Side chains at the interface of a minibinder and SmtB

The binder covers a mostly helical surface of the HTH-type transcriptional repressor SmtB from Bacteroidota, where nonpolar side chains lie among polar and charged ones. The binder is a helical miniprotein of 68 residues. All structures and effects on binding described here come from computer prediction, and none from measurement.

Target sequence: MGITKTTGFSEEVNTMAETLKALGHPARLSIMHYLANSPSCICNDIVLELPLAQPTISRHLSELKKVGLIQGEISGKNICYCINLQKWQEVLQYLDMITASLSNTKKC

Starting binder sequence: SARTVRRYRRMSPRERAPFLDIARHILELMRIDLATGEIANTEAAQARLRRDIRQLERLIRELEAANQ

In silico complex, binder last:
């Protein structure tokens, strides 16, 4: 009996689970909403000033960056953030896969 | 900071609007963190967060007044 049939599934599931876990906080969802409504990457001094005085904001940004949902440089006096569109589309494609399977599941 | 306020006061209302928008959003995030206590999980961290919230509220009010 082999164990190979779940290897690719487990890695994809584990990666998606960590990504969804990063989104599973009201503050981090709020950050994603804000960035989604911005026309481009946003750089401003107030973020740098506040993370130096308030490390909790830096923690949320770091969690999103760690899983690749946002990209930018969170250091020094210049912080520029934007959504990683490719990573966001990976999340959507994963959820769409589940949605597409629903039409084949006749009963709930 | 006083330097941050002086910089943004020199901006036009159009230049200032996106900065005010992100500042209001950051204020919302700070209030969420204060309410949850997950990140600011010590008395000292909560006191710092409350102080920073007051500072940002003041900055926002000053910049909103400058738009008049």

Each variant is made from the best design so far, called the parent, and is compared with it.

What does E62R, a charge reversal in helix 3 of the binder, do?

Result: The predicted effect is positive, and R62 is carried forward. Neither glutamate nor arginine has a lasting contact with the target here, so local contacts do not explain the gain. Elsewhere, binder T4 gains a hydrogen bond to the backbone of target E49, and binder R7 and F19 settle against that residue.

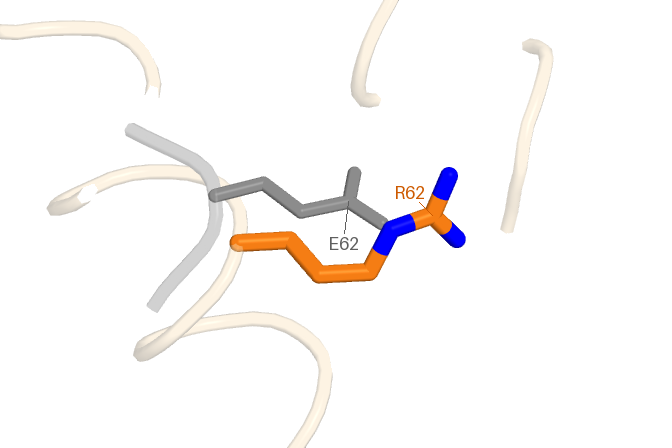
E62R is shown with the old side chain in gray and the new in orange; target residues, blue in close-ups, are too distant to appear here. Dashes in these pictures mark polar contacts in a single prediction; a bond that most other predictions lack is treated as absent in the text.

How does H25S, in the binder's helix 2, compare with the parent?

Result: It is strongly disfavored by the calculation. The histidine rests against target S30 and Y34, whereas the serine variant cannot be placed reliably on the target. Serine is probably too short to cover this patch.

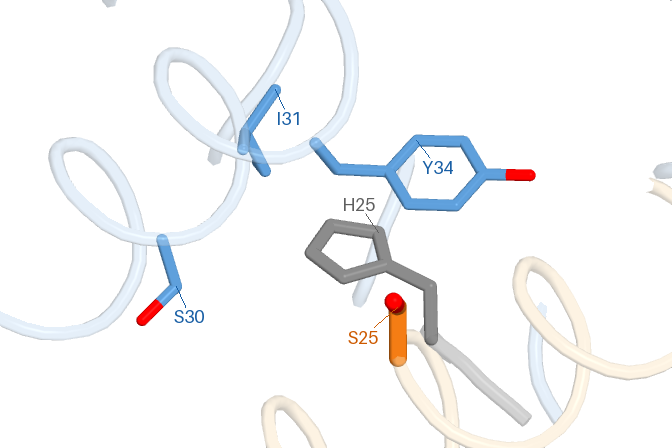
H25S is shown with target S30, I31 and Y34.

What if the same binder histidine becomes phenylalanine, H25F?

Result: This variant is superior by the score and becomes the parent. F25 keeps the contacts with target S30 and Y34 and adds I31, while binder D21 now touches and hydrogen-bonds to Y34. A larger, nonpolar ring plausibly suits the isoleucine and tyrosine better than histidine does.

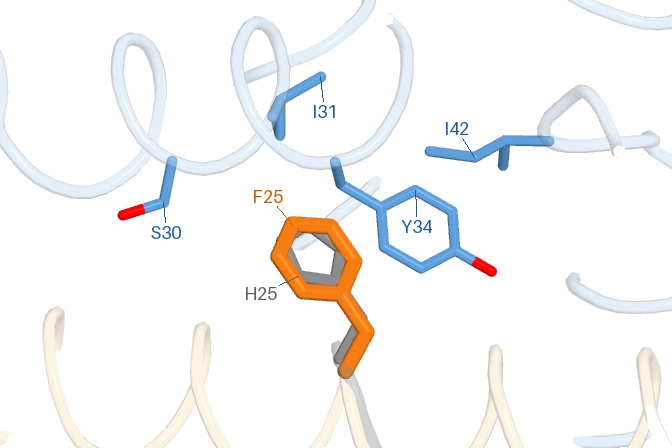
H25F is shown with target S30, I31, Y34 and I42.

What follows from D33G, which removes a side chain farther along binder helix 2?

Result: The predicted effect is strongly negative. D33 lies against target H60 and hydrogen-bonds to it, but glycine holds no contact. Binder I32 also loses target P26 and A27, binder I39 trades target R59 for T56, and binder E38 comes against target H25. The hydrogen bond may anchor this end of the helix, and glycine's flexibility may add to the cost.

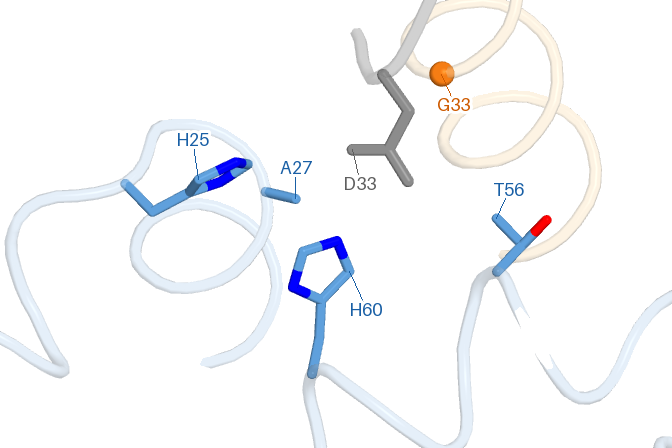
D33G appears beside target H25, A27, T56 and H60.

How does the binder fare with F19D, early in helix 2?

Result: The variant is far inferior by the score. Phenylalanine leans on target I46 and E49, while aspartate only grazes I46, and binder D21 no longer rests on target Y34. The substitution probably both uncovers a nonpolar spot and brings a negative charge near the acidic E49.

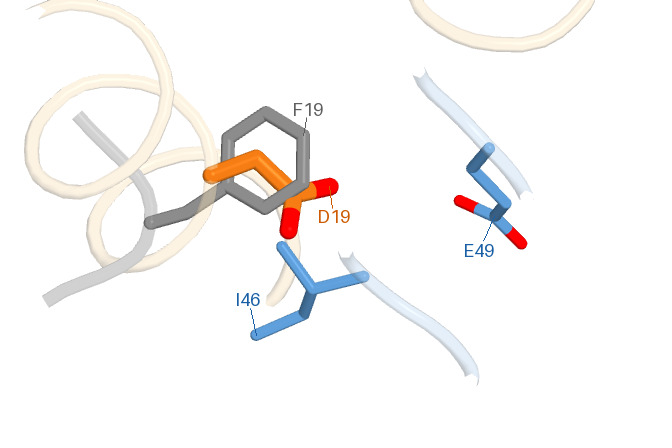
F19D is shown with target I46 and E49.

What is the effect of F25G in binder helix 2?

Result: Glycine is heavily disfavored by the calculation. With the ring that covers target S30, I31 and Y34 gone, no dependable arrangement of the complex emerges. As with serine, missing bulk is a likely cause, and glycine may also loosen the helix.

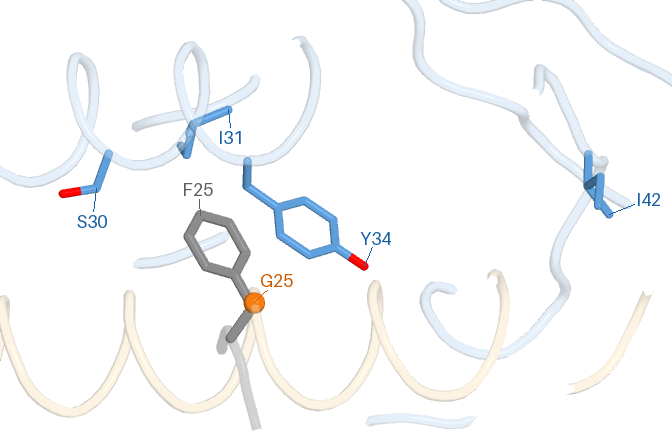
F25G appears with target S30, I31, Y34 and I42.

What does T4H do in the binder's first helix?

Result: Its predicted effect is negative, so T4 stays. Both residues hydrogen-bond to the backbone of target E49, and histidine also lies against E49 and P51. Binder D21, however, stops resting on target Y34. These changes do not clearly explain the decline, but they show that added contact need not improve a design.

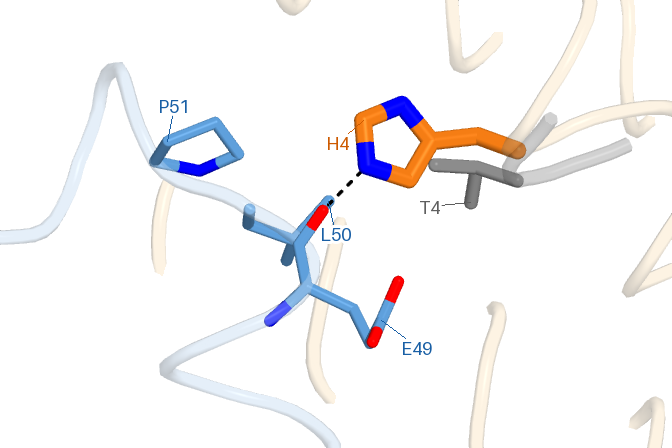
T4H is shown beside target E49, L50 and P51.

How does I39K, in the binder loop after helix 2, compare?

Result: The predicted effect is about neutral, and the parent is retained. Isoleucine touches target R59 and H60, whereas lysine finds no regular partner. Binder D33 and E38 form salt bridges with R59, which may offset the loss.

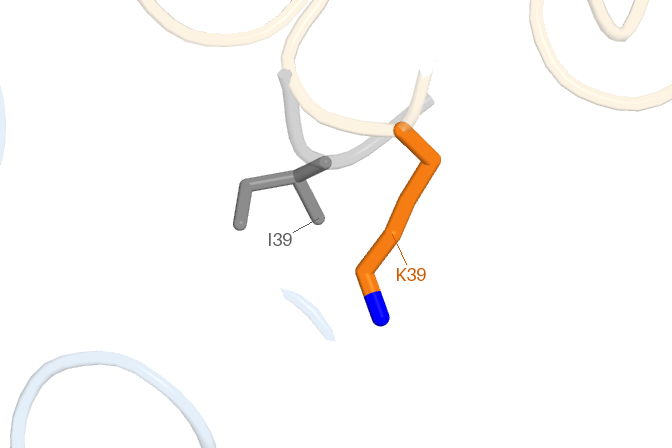
I39K is shown with the old binder laid onto the new pose and no target residue near enough to draw.

What happens with asparagine at binder position 25, F25N?

Result: By the score, it is far inferior to the parent. Phenylalanine's contacts with target S30, I31 and Y34 give way to a complex whose arrangement is uncertain. A short polar amide seems a poor replacement for a broad nonpolar surface.

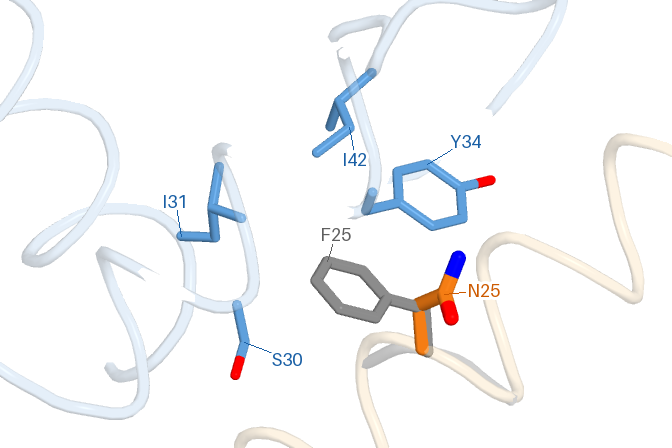
F25N is shown with the variant laid onto the earlier design's pose, beside target S30, I31, Y34 and I42.

What comes of I22F, which enlarges a nonpolar side chain in binder helix 2?

Result: The substitution is favored by the calculation and is carried forward. Isoleucine touches target Y34 and I46; phenylalanine keeps both and reaches I42, V47 and L50, apparently filling a hydrophobic hollow more completely. Binder L29 gains target T56 and binder L56 gains target L52, although binder D21 loses its contacts with target Y34 and binder M30 loses target A53.

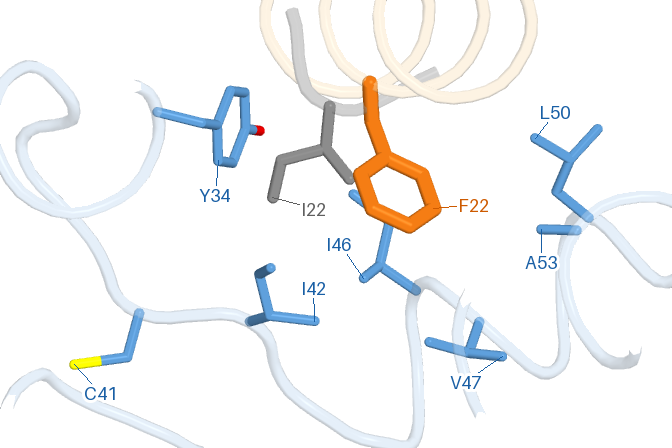
I22F is shown among target Y34, I42, I46, V47 and L50.

How does L56M, in binder helix 3, fare?

Result: It is roughly level with the parent by the score, so L56 remains. Leucine touches target L52, and the longer methionine reaches L50 as well. Either nonpolar side chain seems adequate beside this target loop.

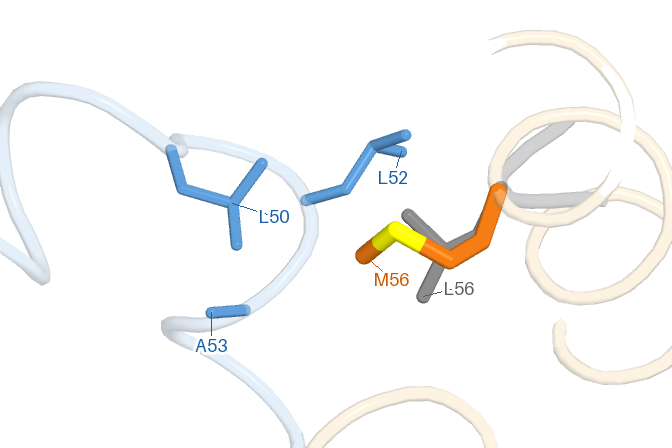
L56M appears with target L50, L52 and A53.

What if binder position 25 takes leucine, F25L?

Result: The calculation finds little difference, and F25 is kept. Leucine meets the same target residues, S30, I31 and Y34, while binder L56 gains target L50. This suggests that the patch needs nonpolar bulk with enough reach, which need not be aromatic.

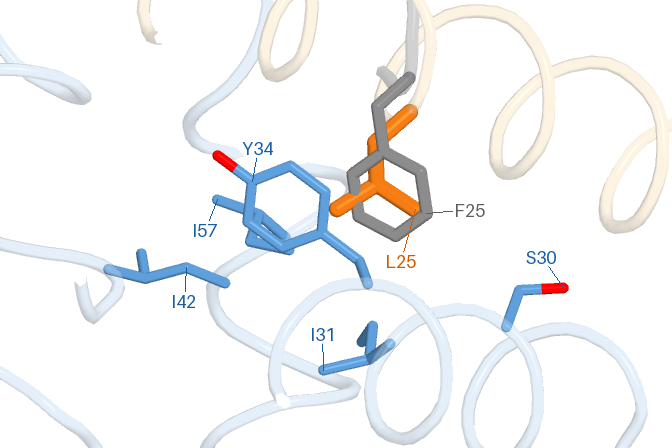
F25L is shown with target S30, I31, Y34, I42 and I57.

What does I26A, which shortens a side chain in binder helix 2, do?

Result: The predicted effect is positive, making this the new parent. Isoleucine contacts target L50, A53 and I57, and alanine keeps only I57. Binder A23 now meets target L50, and binder M30 regains target A53, while binder L29, I39 and L56 lose target T56, H60 and L52, respectively. Alanine, small and well suited to helices, may let its neighbors settle more comfortably against the target.

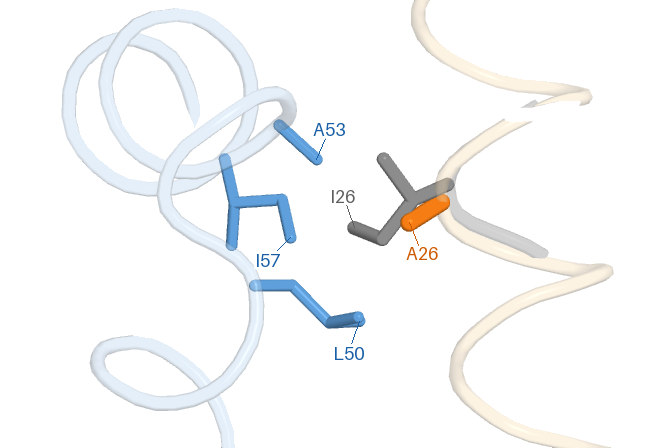
I26A is shown beside target L50, A53 and I57.

How does isoleucine serve at binder position 25, in F25I?

Result: It is sharply disfavored by the calculation. Of target S30, I31 and Y34, it retains only Y34. Binder Q55 loses target L52, and new contacts from binder L29 to target I57 and binder D33 to target T56 do not compensate. Since leucine is tolerated in the preceding parent, shape is the likely cause: isoleucine branches next to the backbone and may not reach across the patch.

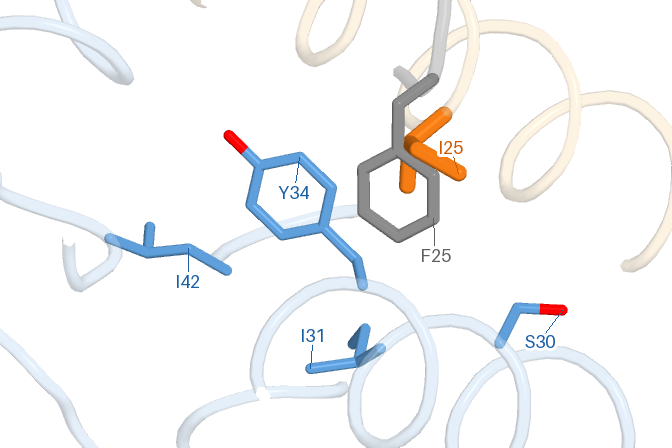
F25I appears with target S30, I31, Y34 and I42.

What is the effect of I39G in the binder's loop?

Result: The prediction is essentially unchanged, and I39 stays. Isoleucine rests on target R59, which glycine only brushes. Binder D33 forms a salt bridge with R59, and binder E38 touches target H25 and pairs with target R28. As with lysine, nearby acidic residues may make up the difference.

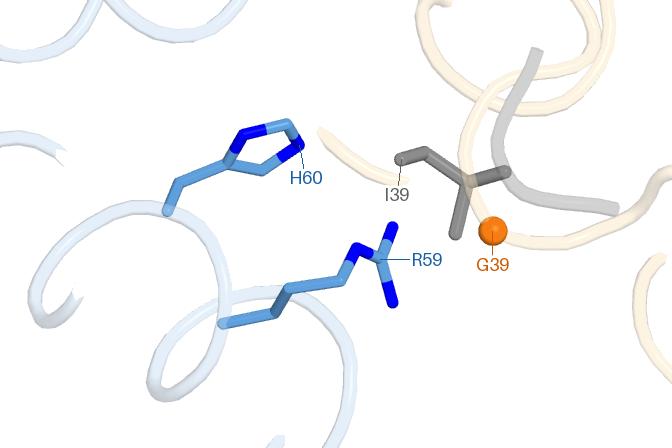
I39G is shown with target R59 and H60.

How does F22N, in binder helix 2, compare with the parent?

Result: The predicted effect is large and negative. Phenylalanine contacts target Y34, I42, I46, V47, L50 and I57, while asparagine hydrogen-bonds to Y34 and otherwise touches only I46. Binder F19 and M30 lose target L50 and L52, respectively, though binder D33 and I39 gain target T56 and H60. The new hydrogen bonds apparently cannot repay the loss of buried nonpolar surface.

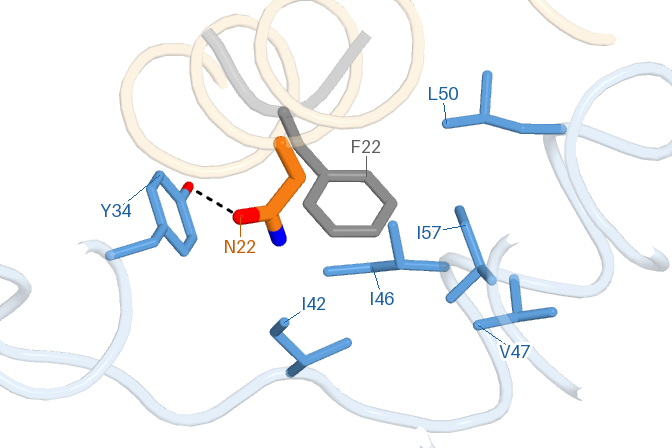
F22N is shown among target Y34, I42, I46, V47, L50 and I57.

The best design of the series combines E62R, H25F, I22F and I26A. It is far superior to the start by the score, and its interface is predicted with confidence.

Final binder sequence: SARTVRRYRRMSPRERAPFLDFARFALELMRIDLATGEIANTEAAQARLRRDIRQLERLIRRLEAANQ

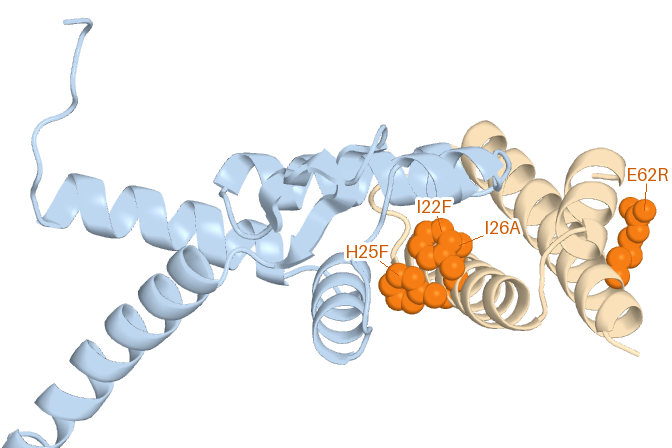
The whole final complex is shown with the target in pale blue, the binder in pale orange and the side chains that differ from the start as orange spheres.

Against this target, the predictions favor a binder whose helix 2 presents a well-fitted nonpolar face. Binder F19 covers target I46, E49 and L50, and binder F22 fills the hollow lined by target Y34, I42, I46, V47, L50 and I57. Binder position 25 does best with phenylalanine or leucine across target S30, I31 and Y34. Beside these large residues, alanine is preferred to isoleucine at position 26. Farther along, binder D33 supplies a hydrogen bond to target H60 and is much preferred to glycine. Binder L29, M30, I32 and T36 extend the contact surface, and binder R7 forms a salt bridge with target E49, though no variant tests these positions.

The predictions argue against short polar side chains at binder positions 19, 22 and 25, glycine at 25 or 33, isoleucine at 25 and, less strongly, histidine at 4. They tolerate the substitutions tried at 39 and 56, and favor arginine over glutamate at 62 without any direct contact to explain it.